Interviewer: The site on this bacterial clan AA aspartic protease mixes hydrophobic strand residues with charged side chains, so a binder has to cover the greasy parts while giving the charges suitable neighbors. Ours is a nanobody, and both chains are numbered sequentially.

The target is: MQGIIDKNLVPKIQGVFVVGRKNWIPLDTVLDTGFNDEFCLPRKYFDECDLRFVGTDKYVLANGATVTEAIYLGTIVIDNTLLTALVSLTDDHKALIGTRLLDGKIATLDFKTYEVIVEE

The starting nanobody is: DVQLVESGGGLVQPGGSLRLSCAYSGSISSKFIIDWYRQAPGKERELVAGILHRGRNYADSTNYADSVKGRFTISRDSAKNTVYLQMNSLKPEDTAVYYCNADVIRSGKRYTYWGQGTQVTVSS

Folding the sequences together gives this model.
């Protein structure tokens, strides 16, 4: 997979989609090394996709509150290839690729050329 | 391939308990979902309980149909490669064939497997 580092120094991956009921939905996608799961989808696309609920995560916020997050099984497209992934939802407009999809790969963030390359 | 073998079904009185087992073998990944479904005569197959395994760094995540919450417990023994469905406070409405289902995710591809089913009958 490949992409660019944008004007705000955010690493982006190009050509990422979620598979919807009618079509592939293009996603503005961040490569986020601080996101330690697989994929995060903007909630506004939820009703257009056949996402299967498969469980929850619980985590504790700094103030001690517990948050429960739903986990779904869905299909994304990266490099024109269908990939079954575990998907969480966000209220942000950008999707995230997390470190679980980078595991076993080499990710290069080149802040001289503003290129992002992920290779086997 | 993955093989699923169900056991533990039988006849039980209302209020009784049964423990179903689903032994899984073969090529299984670090990411899989094992579900129990049931199908009563003349009804569609329905999800009863599920367990998601994402790897060593995550606790398994479980979910239940509303009709069985508080009565049924799904668990996994990784040493035995077995998923259990503990069914307590059984009702005649729980009478069905119970199926084990696995979705194994390997290299981003999803592979689905079904067991043969085991009969559970709750009757006086």
């Amino acid at each position: 997979m490949q992409g660019i580092i944008d004007k705000n120094l955010v690493p982006k991956i190009q050509g990422v989609f979620v598979v919807g009921r009618k079509n592939w939905i293009p996603l503005d996608t961040v490569l986020d090394t601080g996101f330690n799961d697989e994929f995060c989808l903007p909630r506004k696309y939820f009703d257009e996709c056949d996402l299967r609920f498969v469980g929850t995560d619980k985590y504790v916020l700094a103030n001690g509150a517990t948050v429960t997050e739903a986990i779904y099984l869905g299909t994304i497209v990266i490099d024109n290839t269908l990939l079954t992934a575990l998907v969480s939802l966000t209220d942000d407009h950008k999707a995230l690729i997390g470190t679980r999809l980078l595991d076993g790969k080499i990710a290069t963030l080149d802040f001289k050329t503003y290129e992002v390359i992920v290779e086997e | 391939d993955v093989q699923l073998v169900e056991s533990g079904g039988g006849l039980v009185q209302p209020g009784g308990s049964l423990r179903l087992s689903c032994a899984y073998s073969g090529s299984i990944s670090s990411k899989f979902i094992i579900d129990w479904y049931r199908q009563a005569p003349g009804k569609e197959r329905e999800l009863v309980a599920g367990i998601l395994h994402r790897g060593r760094n995550y606790a398994d995540s479980t979910n239940y149909a509303d009709s069985v919450k508080g009565r049924f417990t799904i668990s996994r023994d990784s040493a035995k490669n077995t998923v259990y469905l503990q069914m307590n406070s059984l009702k005649p409405e729980d009478t069905a064939v119970y199926y084990c289902n696995a979705d194994v995710i390997r290299s981003g591809k999803r592979y689905t497997y079904w067991g043969q089913g085991t009969q559970v009958t709750v009757s006086s």

How does it sit?

Designer: The structures and outcomes here all come from calculation, not from measurement. Binder I33 and L52 rest on target V54, with L52 also reaching I71 and L86. Salt bridges join binder D35 and D103 to target R52, binder K31 to target E38, and binder R54 to target D57. Each candidate is compared with the baseline, the best design so far.

Interviewer: What does I105Y, in CDR3, do?

Designer: It brings a large predicted loss. Binder I105 lies against target T84, and with tyrosine the complex has no reliable arrangement. The ring may be too bulky for that spot.

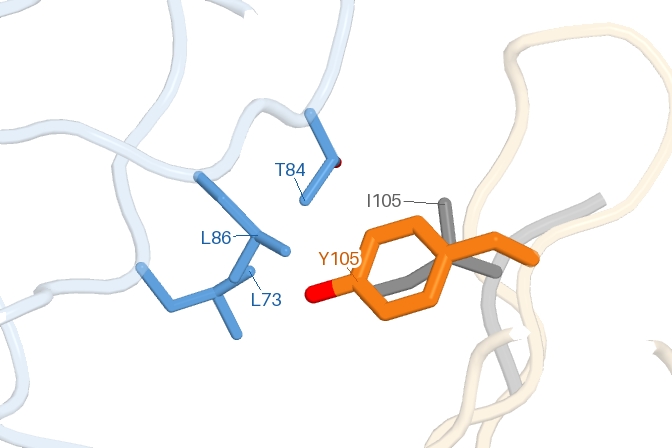
I105Y is shown with target L73, T84 and L86, with the old side chain gray, the new one orange and target residues blue. Only one of the repeated predictions is pictured each time, with dashes for its possible hydrogen bonds; the text goes by what most predictions agree on, which may be fewer bonds.

Interviewer: And N101G/G108Y, both in CDR3?

Designer: The calculation strongly favors it, and it becomes the baseline. Binder N101 only grazes target R52, and G101 has no stable contact. Y108 keeps the glycine's backbone hydrogen bond to target T84, adds packing against L83 and L101, and hydrogen-bonds to the backbone of R100. Binder Y58 stops packing on target D37. A ring covering leucines is a plausible source of the gain, though this pair alone cannot assign credit.

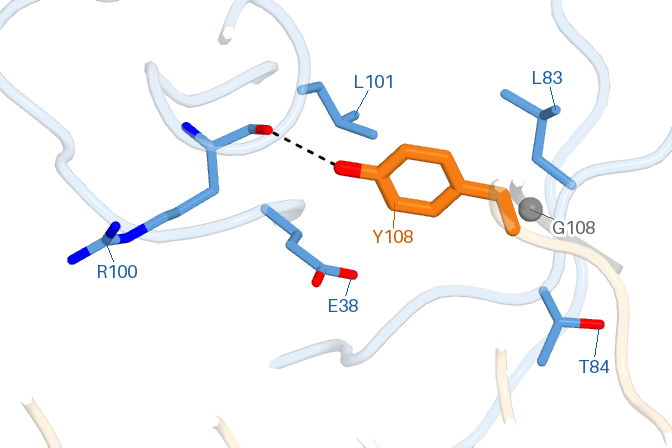
G108Y is shown with target E38, L83, T84, R100 and L101.

Interviewer: What about G101Y?

Designer: That is heavily disfavored. The glycine has no lasting contact to lose, yet the tyrosine leaves the binder's placement uncertain. Crowding near target R52 is possible, but the contacts don't establish it.

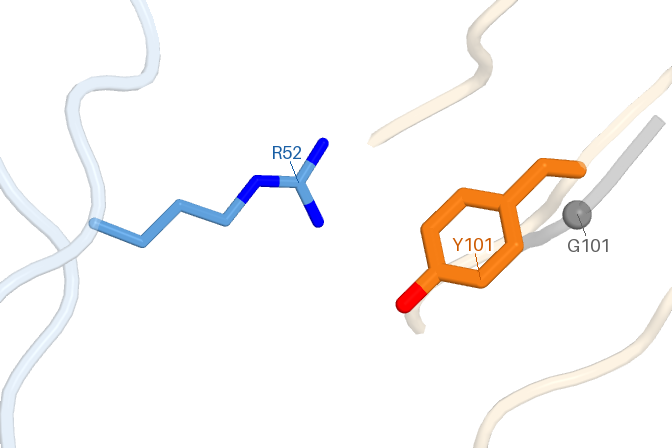
G101Y is shown with target R52.

Interviewer: How does I105T/Y108F fare?

Designer: The predicted loss is large, with no dependable model of the complex. Threonine makes the side chain against target T84 smaller and more polar, while phenylalanine lacks the hydroxyl that can bond to the R100 backbone. Either could be responsible.

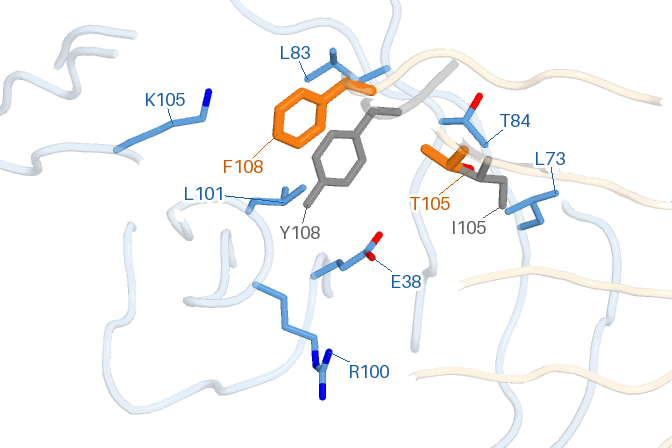
Y108F and I105T are shown with target residues including L73, L83, T84, R100 and L101.

Interviewer: Next is Y108Q/R110W.

Designer: The calculation strongly disfavors it and cannot place the binder with confidence. Glutamine removes the ring from target L83 and L101. Binder R110, in CDR3, lies on target L73 and T84, close to the like charge of R52. Tryptophan removes that charge but adds bulk, and the two edits' effects can't be separated.

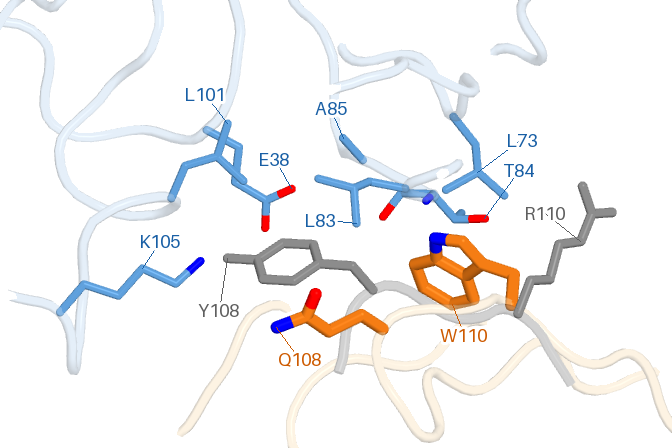
Y108Q and R110W, laid onto the earlier design's pose, are shown with target residues including L73, L83, T84 and L101.

Interviewer: What happens with K31R/R110D?

Designer: A large predicted loss, and no trustworthy binding geometry. Binder K31, in CDR1, pairs with target E38 and touches L86, and arginine keeps its charge in a different shape. Aspartate at 110 might complement target R52, but it puts a short, charged group beside hydrophobic L73. Neither edit can be singled out.

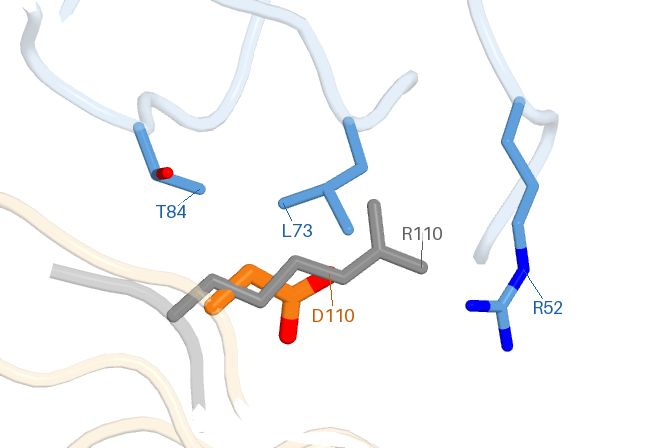
R110D is shown with target R52, L73 and T84.

Interviewer: What does Y108G do by itself?

Designer: It is disfavored. The backbone hydrogen bond to target T84 survives, but the packing on L83 and L101 and the bond to R100 disappear. Because G101 stays in place, this isolates the tyrosine as a contributor to the earlier predicted gain.

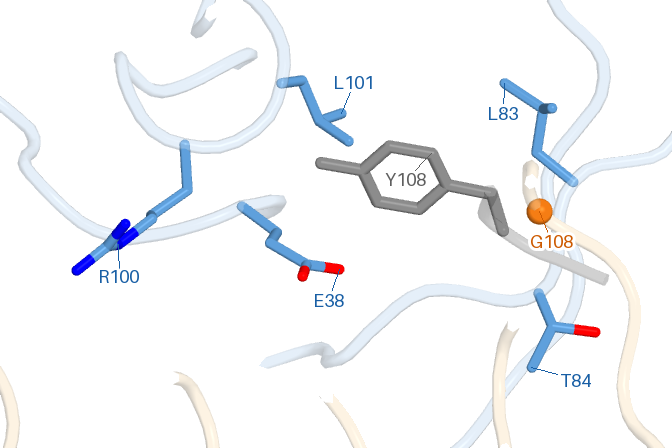
Y108G is shown with target E38, L83, T84, R100 and L101.

Interviewer: And D35Q/D103W, in CDR1 and CDR3?

Designer: The result is a steep predicted loss, with the complex left unresolved. Both aspartates form salt bridges with target R52, and both replacements are neutral. That arginine probably needs an acidic partner, although the tryptophan's size could also matter.

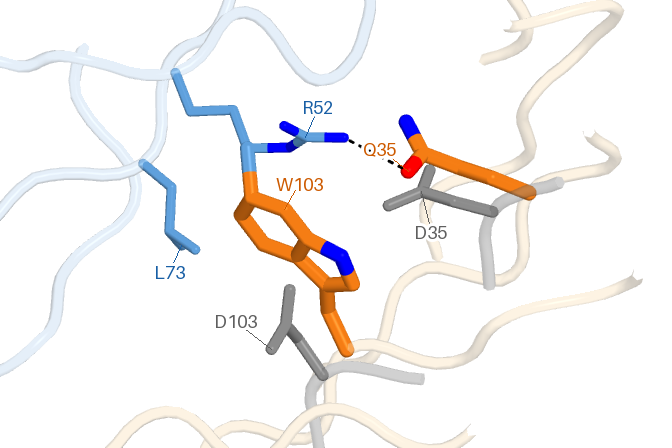
D103W and D35Q are shown with target R52 and L73.

Interviewer: How about Y108S?

Designer: It is strongly disfavored. Serine keeps the backbone bond to target T84 and some contact with L83, but reaches neither L101 nor R100. A hydroxyl on a short side chain seems no substitute for tyrosine. The contacts don't explain why it fares worse than glycine.

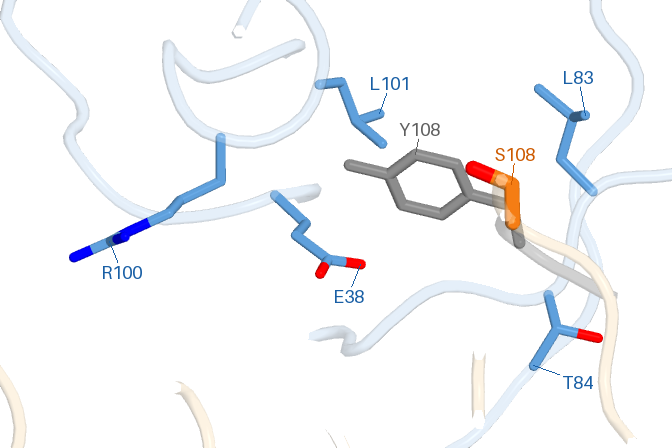
Y108S is shown with target E38, L83, T84, R100 and L101.

Interviewer: What comes of R110L?

Designer: A predicted gain, making this the baseline. Leucine preserves the packing on target L73 and T84 without holding a positive charge near R52, and binder I105 now reaches L73 too. The likely benefit is less repulsion and better hydrophobic cover. Tryptophan and aspartate also remove the positive charge, but their different chemistry or their accompanying edits may mask any benefit.

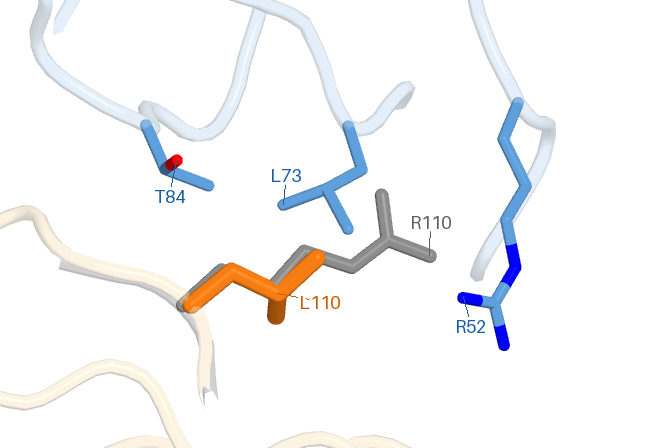
R110L is shown with target R52, L73 and T84.

Interviewer: Then there is I33H/R54S, in CDR1 and CDR2.

Designer: The calculation disfavors it by a wide margin and settles on no convincing complex. Histidine puts a polar ring where isoleucine meets target V54. Serine gives up binder R54's salt bridge to target D57 and is short for reaching L86. Either change could account for the loss.

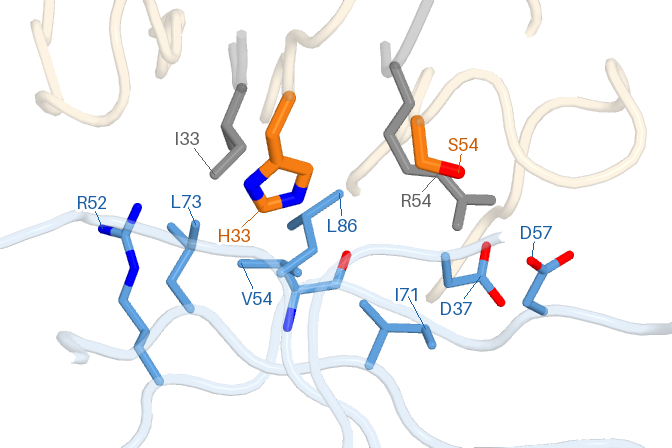
R54S and I33H are shown with target residues including V54, D57, I71 and L86.

Interviewer: What about I33V?

Designer: The prediction is essentially unchanged, so the baseline keeps I33. Valine still rests against target V54, suggesting that isoleucine's extra carbon adds little there.

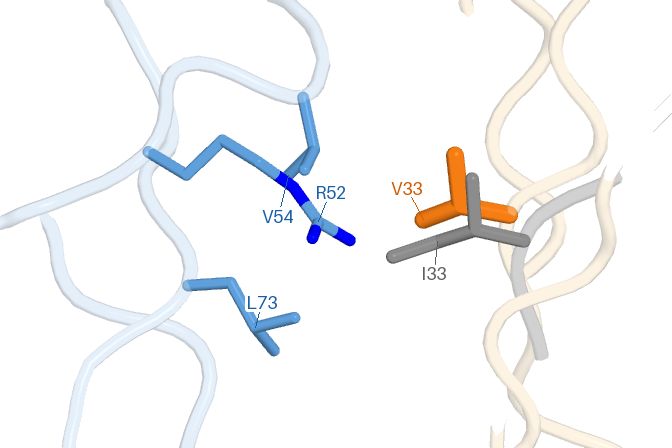
I33V is shown with target R52, V54 and L73.

Interviewer: And K109I, in CDR3?

Designer: It is neither favored nor disfavored, and is not carried forward. The lysine only brushes target T84, and isoleucine finds no consistent partner, so this side chain seems peripheral. A hydrogen bond from binder Y58 to target R100 and the contact of binder I105 with target L73 both drop out, at no evident cost.

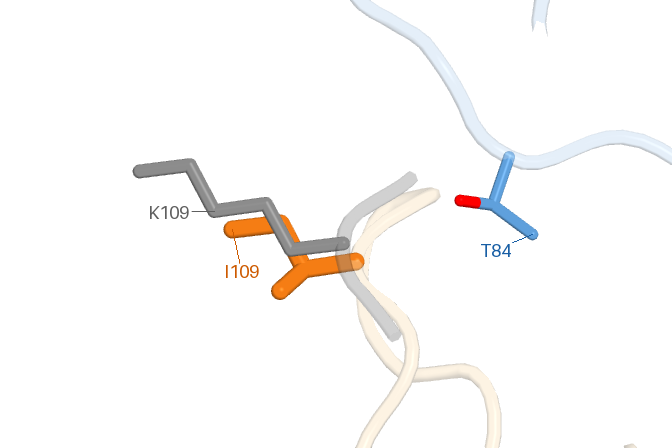
K109I is shown with target T84.

Interviewer: How does I105S/Y108G come out?

Designer: As a large predicted loss, with no credible docking. Serine shrinks the hydrophobic side chain on target L73 and T84, and glycine uncovers L83 and L101. Y108G alone costs less on an earlier baseline, which suggests that the serine adds to the damage.

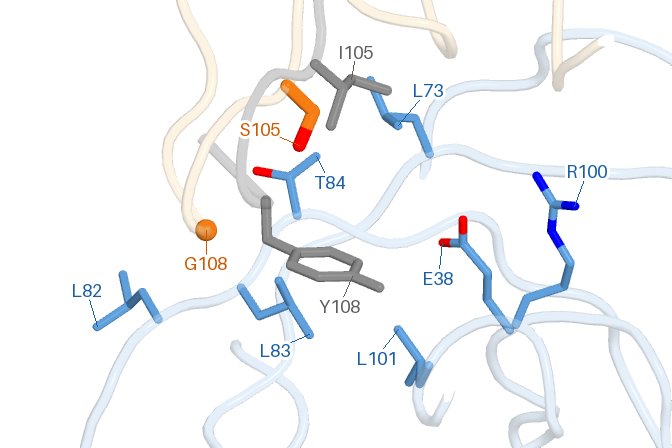
Y108G and I105S are shown with target residues including L73, L83, T84, R100 and L101.

Interviewer: And I105L/Y108G?

Designer: It is strongly disfavored too, though the complex keeps a defined arrangement. Leucine still touches target L73 and T84, while G108 retains only its backbone bond. Binder R54 gains a salt bridge to target D37, and framework S61 meets target G55, without making up the difference. The missing ring probably explains part of the loss, and leucine's own effect is unclear.

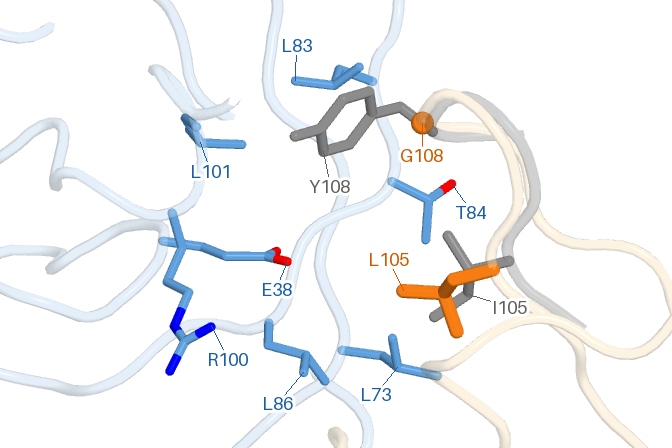
Y108G and I105L are shown with target residues including L73, L83, T84, L86, R100 and L101.

Interviewer: What does I33V/N57G give?

Designer: The calculation favors it, and both edits enter the baseline. V33 keeps the contact with target V54. Position 57, in CDR2, only skims target R100 as either residue, but neighboring binder R56 gains a backbone hydrogen bond to R100. Since I33V alone makes no real difference, N57G is the likelier cause, perhaps because glycine lets the loop bend toward the target.

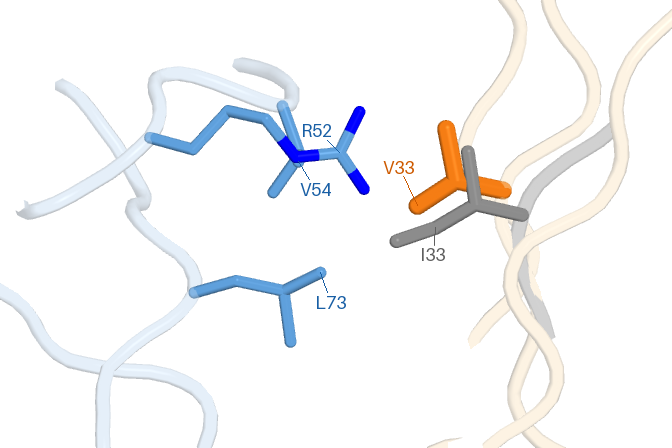
I33V is shown with target R52, V54 and L73.

Interviewer: What about H53Y/G101Y?

Designer: That gives a predicted loss. Binder position 53, in CDR2, has no persistent target contact either way. Y101 lies against target R52, but the backbone bond from binder R56 to target R100 is gone. Tyrosine at 101 is also disfavored alone on an earlier baseline, so it is the stronger suspect, perhaps disturbing the surroundings of R52.

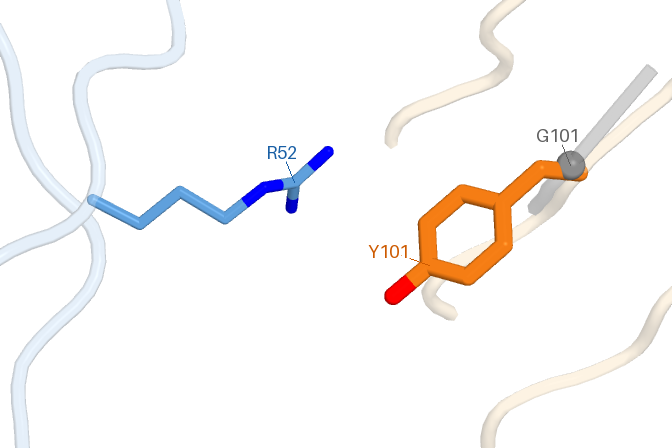
G101Y is shown with target R52.

Interviewer: Which design comes out best overall?

Designer: The one carrying I33V/N57G/N101G/G108Y/R110L. It shows a large predicted gain over the start, and its interface is modelled with confidence.

Its sequence is: DVQLVESGGGLVQPGGSLRLSCAYSGSISSKFVIDWYRQAPGKERELVAGILHRGRGYADSTNYADSVKGRFTISRDSAKNTVYLQMNSLKPEDTAVYYCGADVIRSYKLYTYWGQGTQVTVSS

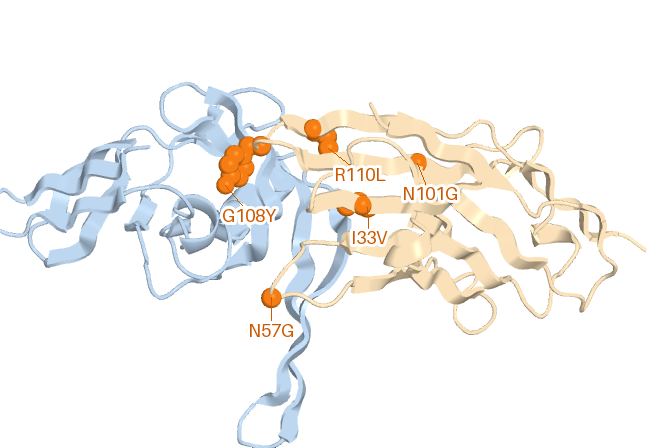
The whole final complex is shown with the target pale blue, the binder pale orange and the side chains that differ from the start as orange spheres.

Interviewer: So what does this target want from a binder?

Designer: The predictions favor hydrophobic cover of its strands, with matched charges alongside. In CDR3, that means tyrosine at 108 over target L83 and L101, with its backbone bonded to T84, plus isoleucine at 105 and leucine at 110 against target L73. Valine or isoleucine at binder 33 suits target V54, while binder L52 covers V54, I71 and L86.

The favored designs keep binder D35 and D103 at target R52, binder K31 at target E38, and binder R54 at target D57, though these are only ever changed in paired edits. Binder R56 and Y58 hold target R100, and glycine at binder 57 appears to help.

The predictions argue against a positive charge at binder 110 beside target R52, tyrosine at 101 or 105, and small residues at 108. Candidates that make 105 polar or strip away salt bridges also fare poorly, with the blame shared among their edits.